Mutations in an antibody Fv against a putative bacterial thioredoxin

The target is a putative thioredoxin from bacteria: MRSGQGEGDHGGRLDAAELGARLGERATLVQFSSAFCQPCRATRRVLADVARMVDGVAHVEIDAEARLDLVRRLDVVRTPTVLVLDAAGRIVRRAAGQPRTADVIAALGAAV

The starting Fv has a heavy chain (HC) and a light chain (LC): VH: QVQLVQSGAEVKKPGASVKVSCKASGYTFTYSRSHWVRQAPGQGLEWMGYIFPVNGETKYNEKFKGKATMTSDTSASTAYMELSSLRSDDTAVYYCARPLGPSSGDFGYWGQGTTVTVSS VL: DIVMTQSPSTLSASVGDRVTITCKASQSGDLFVAWYQQKPGKAPKLLISDNTILQSGVPSRFSGSGSGTEFTLTISSLQPDDFATYFCQQNRYFPITFGQGTKLEIK

Predicted complex (target, then binder):
């Protein structure tokens, strides 16, 4: 979800070393989660489904408590939070809260 | 590929202790909780607790508080569970397990199990 | 503690049969229910997560359903590889608890 933001930087860049996982060839869906969080479980289902449907898209779920370094740097204020990365690892979209499948697919259009 | 490889079978006498290890590979060890599950002979599965290697946080099933102590060595990517003051009813297979993801308690990955036999 | 009670405890069936295993929770509460298969001498294998989500590599003849206090695992056409013990598990609330198991035997 965008809030009047123009074209440009959506919070920087992440590489595979920082994520602890390989980037997708076309895009990466990064999800910040907390333990036993129901909206996070619902989000995992949505993002895993999208990654399965769209070739070259990876889904990476990050424990916010394990990665306070990333949480602070990226200003993640609640879980779930979803970042869409392009092939180079640039953050091209972000949303807090549980996304709908259609919104995730639309956001992938910005990355591919 | 996620793998959990546990230490070998142990035979102990009552009153002894045992420490079971679970070496993880294929993921960053500190990013996920390591759980322990017990299965007594011919019985079902019992969740014992977990350790979160990033900060050492543990959570125990009340049934196993004082019996089990869970620790980890992040440099070795290994979780440990120590059982103290062993009794014959501690005879069981002990599994380590990892959930599918941080928000989940659905155990997608399991060690092969460690049989601990306590007999006089 | 949420007690998960499976029925039946033992089930005899033939190849090709439709099999249903039921797991009843002692309390309602938007439970997260998983199903596991276990063969003798082996670790449990996750089949179904989050009540209904089939795991990768698990045959499509397995399905999960249910809500509230009653959850089911269904095998639509039983195969020889399916004779095993099955466990349900809730993992919404601590302690995480498993059903007592259902042994599926060849008739």
């Amino acid at each position: 979800m965008r809030s009047g933001q123009g074209e440009g930087d959506h919070g920087g860049r992440l590489d595979a070393a920082e994520l602890g996982a390989r980037l997708g060839e076309r895009a990466t869906l990064v999800q910040f989660s907390s333990a036993f969080c129901q909206p996070c479980r619902a989000t995992r289902r949505v993002l895993a489904d999208v990654a399965r449907m769209v070739d070259g898209v990876a889904h990476v779920e990050i424990d916010a408590e394990a990665r306070l370094d990333l949480v602070r740097r990226l200003d993640v204020v609640r879980t779930p939070t979803v970042l869409v990365l392009d092939a180079a690892g640039r953050i091209v979209r972000r949303a807090a809260g549980q996304p709908r499948t259609a919104d995730v697919i639309a956001a992938l259009g910005a990355a591919v | 590929q996620v793998q959990l490889v546990q230490s070998g079978a142990e035979v102990k006498k009552p009153g002894a202790s045992v420490k079971v290890s679970c070496k993880a590979s294929g993921y960053t060890f500190t990013y996920s909780r390591s759980h322990w599950v017990r299965q007594a002979p011919g019985q079902g599965l019992e969740w014992m607790g977990y350790i979160f290697p990033v900060n050492g946080e543990t959570k125990y099933n009340e049934k196993f508080k004082g019996k089990a102590t869970m620790t980890s060595d992040t440099s070795a990517s290994t979780a440990y569970m120590e059982l103290s003051s062993l009794r014959s009813d501690d005879t069981a297979v002990y599994y380590c397990a990892r959930p599918l993801g941080p928000s989940s308690g659905d155990f997608g990955y399991w060690g092969q199990g460690t049989t601990v036999t306590v007999s006089s | 503690d949420i007690v998960m009670t499976q029925s039946p405890s033992t089930l005899s069936a033939s190849v090709g049969d439709r099999v249903t295993i039921t797991c009843k929770a002692s309390q309602s509460g938007d439970l997260f229910v998983a199903w596991y298969q276990q063969k003798p001498g082996k670790a449990p294998k996750l089949l179904i997560s989050d009540n209904t989500i089939l795991q990768s590599g698990v045959p499509s003849r397995f399905s999960g359903s249910g809500s509230g206090t009653e959850f089911t695992l269904t095998i639509s056409s039983l195969q020889p590889d399916d004779f095993a013990t099955y466990f349900c598990q809730q993992n919404r609330y601590f302690p995480i608890t498993f059903g007592q198991g259902t042994k599926l035997e060849i008739k």

Numbering is sequential along each chain, and binder residues carry an HC or LC label. All structures and binding effects described here are computed, and none has been measured.

The site has a basic helical stretch, with target Arg41, Arg44 and Arg45, and an acidic patch made of Glu61, Asp63 and Glu65. Target Phe36 sits in a nearby loop, while Ala66 and Arg67 follow the acidic patch. In the starting model, HC Asp106 and LC Asp50 form salt bridges to the basic stretch, and HC Arg33 pairs with target Asp63 and Glu65. Each mutant is compared with its parent, the best design up to that point.

HC S103Y, in CDR-H3, is far inferior by the score. The serine lies against target Arg41 and hydrogen-bonds to Glu61, so it touches both charged regions. With tyrosine, the complex cannot be modelled reliably. A ring may be too bulky for this spot, though there are no dependable new contacts to show it.

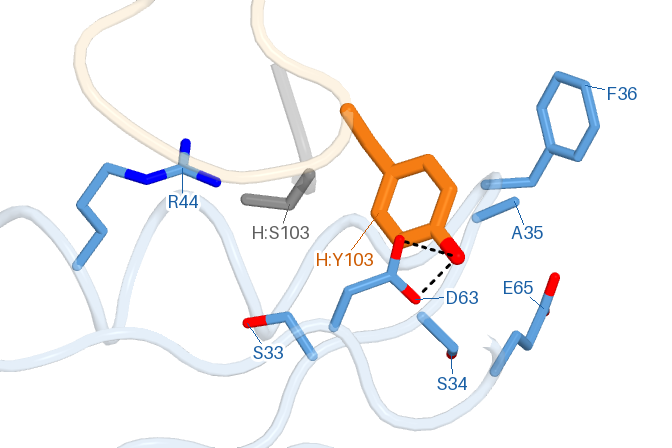
HC S103Y is shown with the old side chain in gray, the new one in orange, and target residues including Phe36, Arg44 and Asp63 in blue. The close-ups each come from a single predicted structure, whose polar contacts are dashed; the text goes by what most predictions agree on, which may be fewer bonds.

HC Y31S/V54A scores about level with the parent, which is kept. In CDR-H1, HC Tyr31 rests on target Arg67 and hydrogen-bonds to it, whereas serine only grazes Asp63 and Ala66. In CDR-H2, alanine still meets target Ala66 as valine did. Either these contacts matter little, or new packing elsewhere, on target Ile62 and Gln38, makes up the difference.

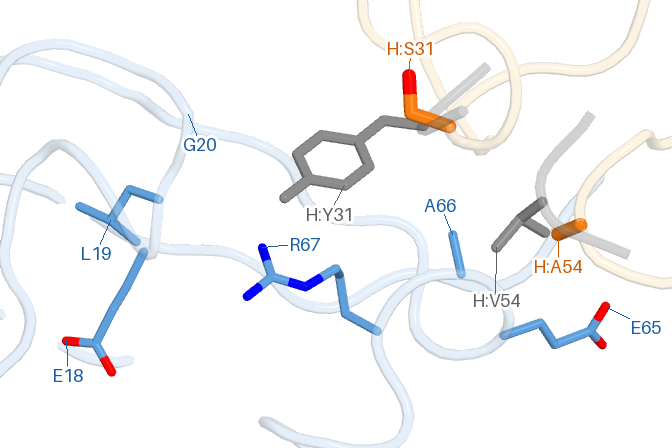
HC Y31S/V54A is shown with target residues including Glu65, Ala66 and Arg67.

LC T52D is computed to be favorable. This CDR-L2 threonine hardly reaches target Arg45, but aspartate forms a salt bridge with it. HC Phe52 and HC Pro102 also gain packing on target Glu65 and Ile62, respectively. The likely benefit is a countercharge for an arginine that previously had mainly LC Ile53 against it. This mutant becomes the parent.

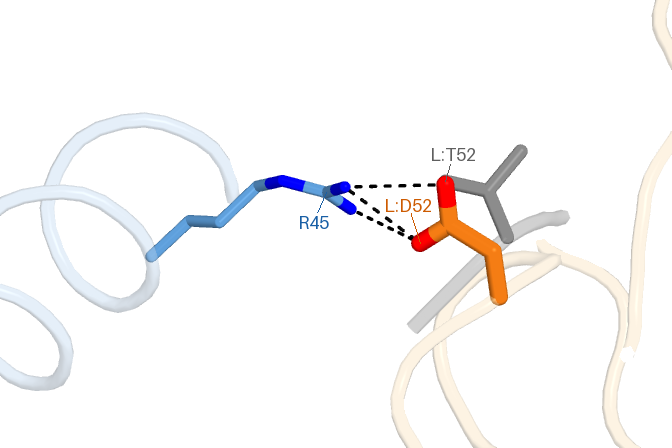
LC T52D is shown beside target Arg45.

HC S103Y/LC D52E comes out strongly unfavorable in the computation. No trustworthy model emerges, so the fate of the serine's contacts with target Cys40, Arg41 and Glu61 is unknown, as is that of the salt bridge to Arg45. Glutamate keeps the charge on a longer arm, but it cannot be judged beside a tyrosine that was already very costly alone.

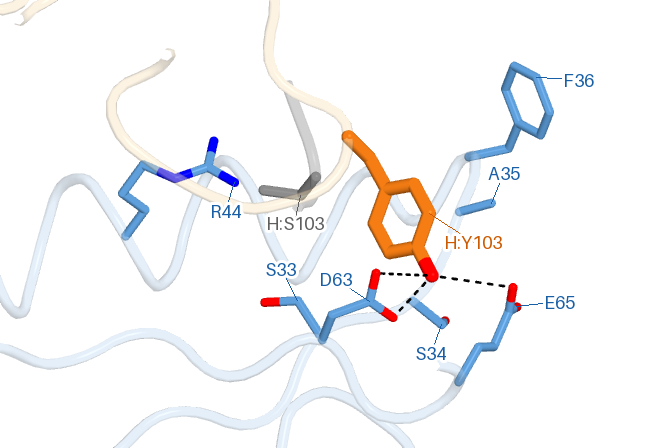
HC S103Y appears among target residues including Ser34, Phe36, Arg44 and Asp63.

By the score, HC G101R is inferior. The CDR-H3 glycine makes only glancing contact with target Glu61. Arginine might seem a suitable partner for that acid, but it settles against target Arg44, placing like charges together. HC Ser103 also trades its hold on target Arg41 for contacts with Ser34 and Asp63. Both repulsion and a disturbed loop could contribute.

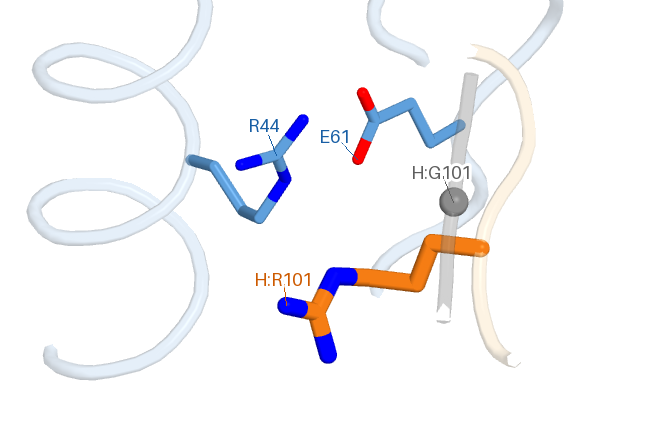
HC G101R is shown with target Arg44 and Glu61.

HC S103F/LC F94R is computed to be highly unfavorable. The new HC phenylalanine lies along target Ser33 to Ala35 and Asp63, without the serine's hydrogen bonds to Arg41 and Glu61. In CDR-L3, arginine gives up the aromatic contact with target Phe36 and finds no stable partner. CDR-H2 loses some packing as well. Either mutation could account for the drop.

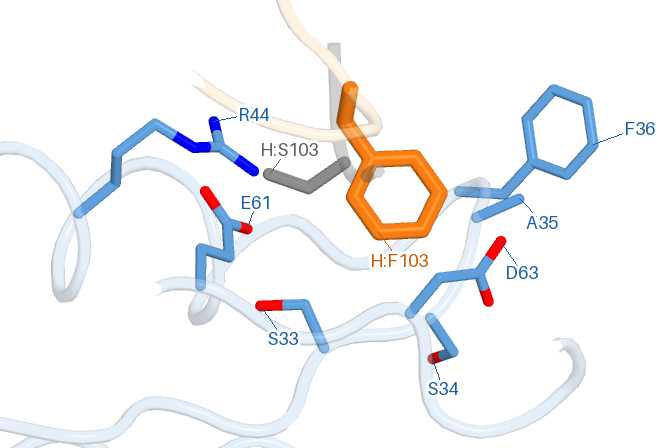
HC S103F is drawn with target residues including Ser33, Ser34, Ala35 and Asp63.

LC F94L/I96L is superior by the score. Both CDR-L3 positions touch target Phe36 before and after the change. Around them, HC Tyr50 now joins in against that ring, and HC Ser103 gains backbone hydrogen bonds with target Phe36 and Glu61. The leucines plausibly let the target loop sit more snugly between the chains, though their separate shares are unknown. Both are carried forward.

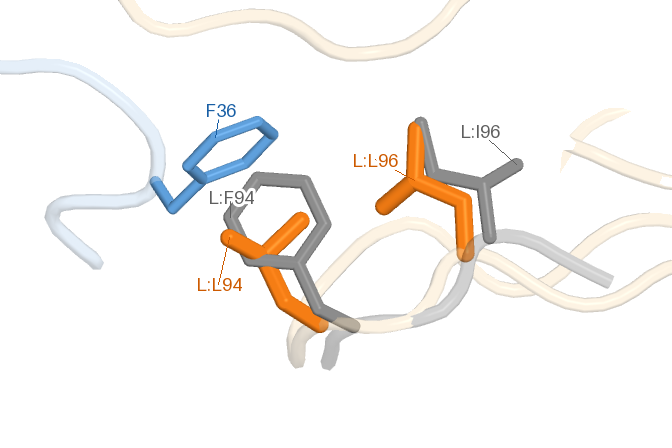
LC F94L/I96L is shown with target Phe36.

For HC R33Y/LC F32Y, the computed effect is strongly unfavorable. In the parent, HC Arg33 in CDR-H1 forms salt bridges with target Asp63 and Glu65, while LC Phe32 in CDR-L1 leans on Gln38 and Arg41. The mutant cannot be placed on the target with confidence. Removing the positive charge opposite the acidic patch is the likelier cause, although this pair does not isolate it.

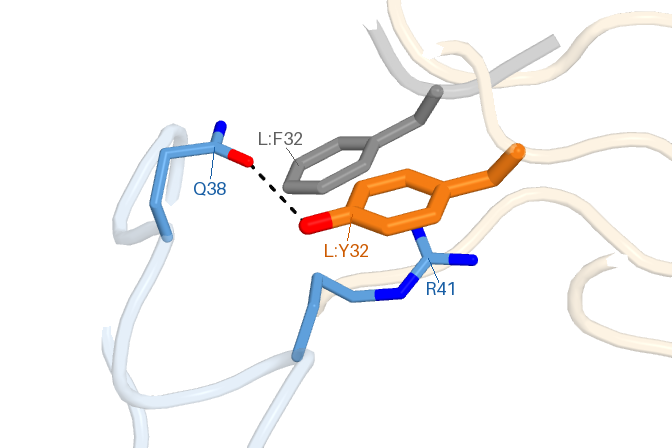
LC F32Y is shown beside target Gln38 and Arg41.

HC E57Y/S103Y is far inferior to the parent by the score. In CDR-H2, tyrosine removes a negative charge close to target Glu65 and packs against Glu65 and Leu68, which looks chemically reasonable. HC Tyr103 keeps the backbone bond to target Phe36 but loses the hydrogen bonds to Arg41 and Glu61, and neighboring HC Pro102 lifts off Glu61 and Ile62. Any benefit at HC position 57 may be hidden by this disruption.

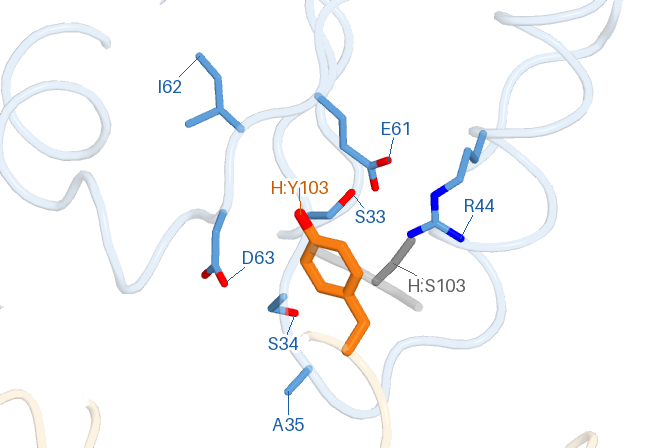
HC S103Y is drawn with target residues including Glu61, Ile62 and Asp63.

HC Y31N/G105V is computed to be unfavorable. Asparagine only brushes target Arg67, which the tyrosine held. In CDR-H3, valine presses on target Phe36 where glycine scarcely touched it, while LC Leu96 loses that ring and HC Ser103 loses its backbone bonds with Phe36 and Arg41. Since losing HC Tyr31 was tolerated earlier, crowding by the valine is the more plausible explanation.

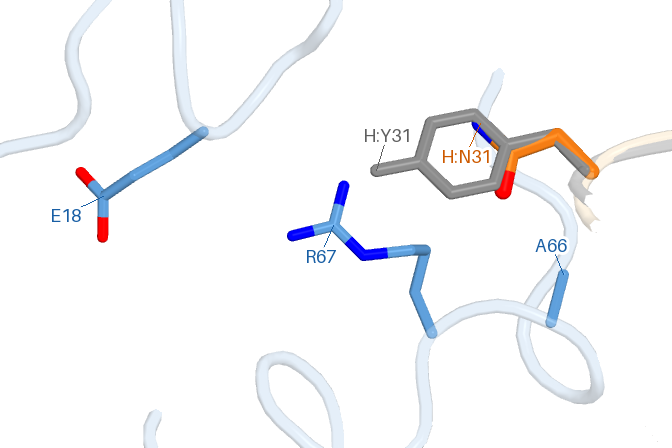
HC Y31N is shown with target Glu18, Ala66 and Arg67.

LC F32T leaves the score essentially unchanged, and the parent stays. Threonine barely reaches target Gln38 and Arg41, both of which the phenyl ring lay against, and the backbone bond between HC Ser103 and target Phe36 disappears. Apparently neither a ring here nor that particular bond is essential.

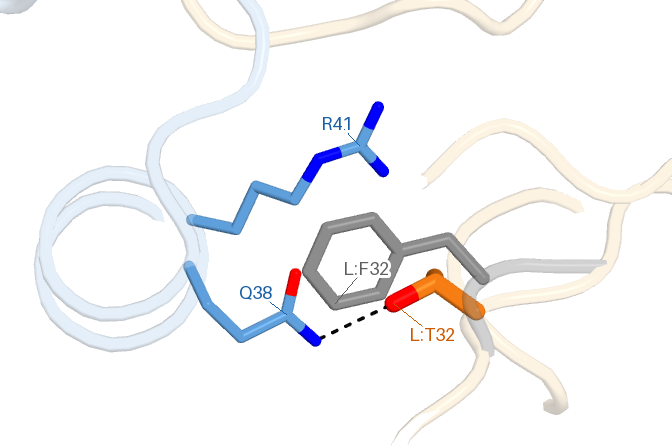
LC F32T is drawn beside target Gln38 and Arg41.

The score makes HC S103D/LC L94D far inferior. There is no reliable complex to inspect, so only the parent's contacts offer clues. One aspartate replaces a hydrogen-bond partner of target Glu61 and could repel that acid. The other puts a charge where leucine covered the nonpolar ring of target Phe36. Both look poorly matched, but their costs cannot be separated.

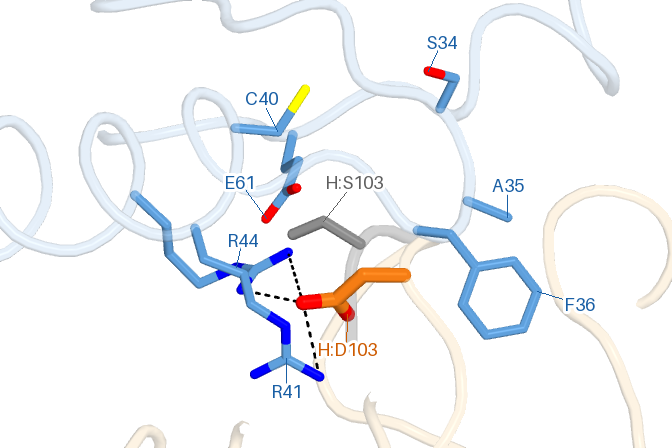
HC S103D is shown among target residues including Cys40, Arg41, Arg44 and Glu61.

HC G101R/LC F32Y is unfavorable in the computation. The LC tyrosine retains the phenylalanine's packing and adds a hydrogen bond to target Gln38. The HC arginine again lies against target Arg44, and HC Ser103 again turns toward Ser34 and Asp63, losing its Cys40 contact and its backbone bond to Arg41. The resemblance to HC G101R alone suggests that the arginine is responsible.

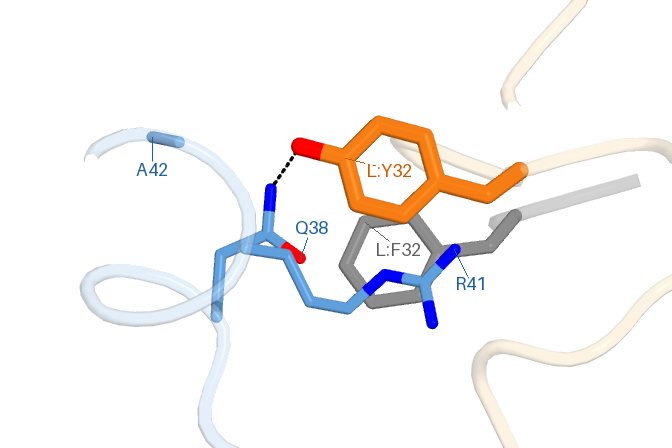
LC F32Y is shown with target Gln38, Arg41 and Ala42.

HC S103Y/LC L96I is computed to be very unfavorable. Here tyrosine does hydrogen-bond to target Arg44 and Glu61, but the backbone bonds seen with serine are gone. The restored LC isoleucine makes no lasting contact with target Phe36, and HC Phe52 leaves Asp63. Reaching target Glu61 with a hydroxyl thus seems insufficient, although the LC reversion may share the blame.

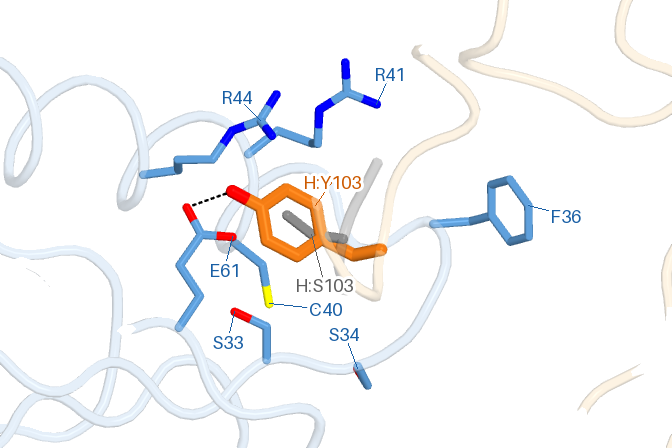
HC S103Y appears with target residues including Ser33, Arg41, Arg44 and Glu61.

LC F32Y/N91D is superior to the parent by the score. In CDR-L3, asparagine already hydrogen-bonds to target Arg41, and aspartate supplies a salt bridge with almost the same shape. The tyrosine rests on target Arg41 but leaves Gln38, to which LC Arg92 now hydrogen-bonds. HC Ser104 gains contacts with target Arg41 and Arg44, though some packing on Phe36, Cys40 and Ile62 is lost. The added charge is an appealing explanation, but it is not tested alone. Both mutations pass into the new parent.

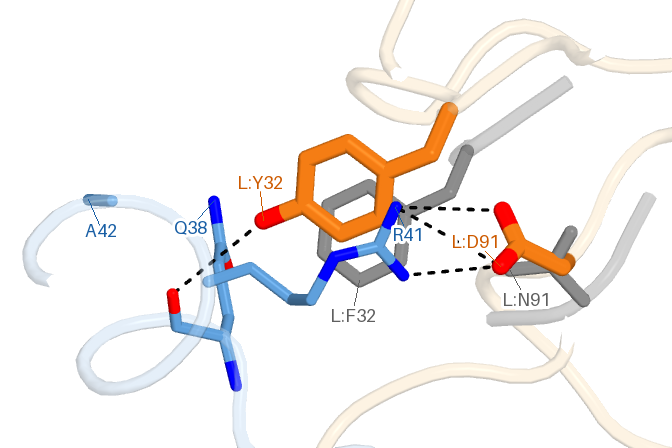
LC F32Y/N91D is shown with target Gln38, Arg41 and Ala42.

HC S104D/LC Y32W is computed to be strongly unfavorable. The CDR-H3 aspartate forms salt bridges with target Arg41 and Arg44, where serine offered packing and a hydrogen bond, and tryptophan covers Gln38 as well as Arg41. These contacts do not readily explain so large a drop. HC Asp106 loses its bridge to target Arg44, so the acids may be competing, or the larger ring may fit poorly.

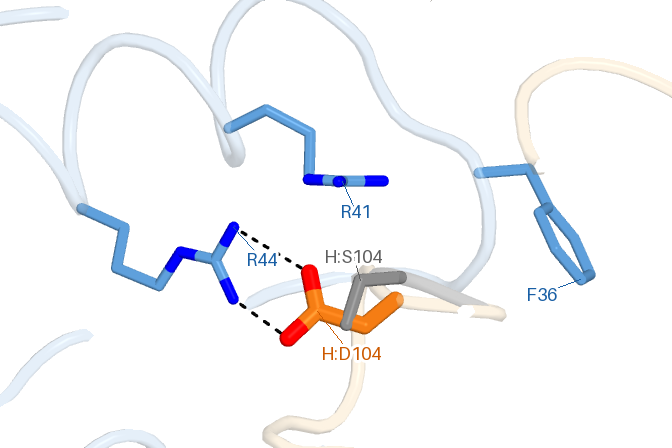
HC S104D is drawn with target Phe36, Arg41 and Arg44.

The best design of the series carries LC F32Y/T52D/N91D/F94L/I96L with an unchanged HC. It is far superior to the start by the score, and its interface is modelled with confidence.

Its sequence is: VH: QVQLVQSGAEVKKPGASVKVSCKASGYTFTYSRSHWVRQAPGQGLEWMGYIFPVNGETKYNEKFKGKATMTSDTSASTAYMELSSLRSDDTAVYYCARPLGPSSGDFGYWGQGTTVTVSS VL: DIVMTQSPSTLSASVGDRVTITCKASQSGDLYVAWYQQKPGKAPKLLISDNDILQSGVPSRFSGSGSGTEFTLTISSLQPDDFATYFCQQDRYLPLTFGQGTKLEIK

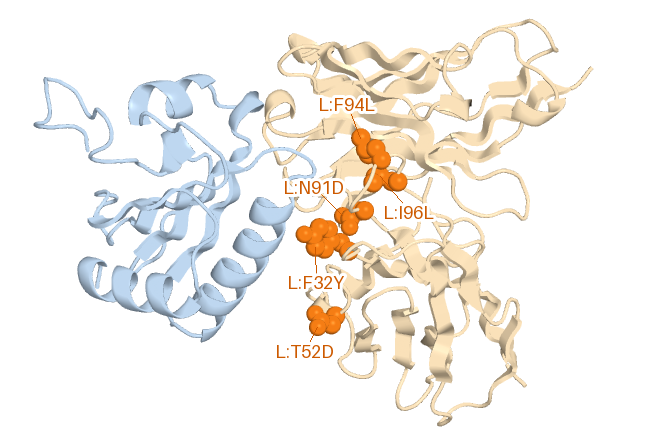
The whole final complex is shown with the target in pale blue, the binder in pale orange, and side chains that differ from the start as orange spheres.

Against this target, the predictions favor well-placed acids along the basic helix. LC Asp50 and HC Asp106 meet target Arg41 and Arg44, LC Asp91 adds to Arg41, and LC Asp52 pairs with Arg45, the last being the only gain traced to a single mutation. Opposite the acidic patch, the best models keep the positive HC Arg33, with packing from HC Phe52 and HC Pro102. For target Phe36 they favor nonpolar partners, with leucines at LC positions 94 and 96 the best pair tried.

Between the charged regions, the predictions favor small, neutral CDR-H3 residues, above all HC Ser103. Every mutant with a ring or an acid there fares far worse. Arginine at HC position 101 is also best avoided. On the less certain evidence of paired mutations, so are valine at HC 105, another acid at HC 104, a charge at LC 94 and the loss of HC Arg33. HC positions 31 and 54 and LC position 32 look more forgiving, since each can take a smaller side chain with little change in predicted binding.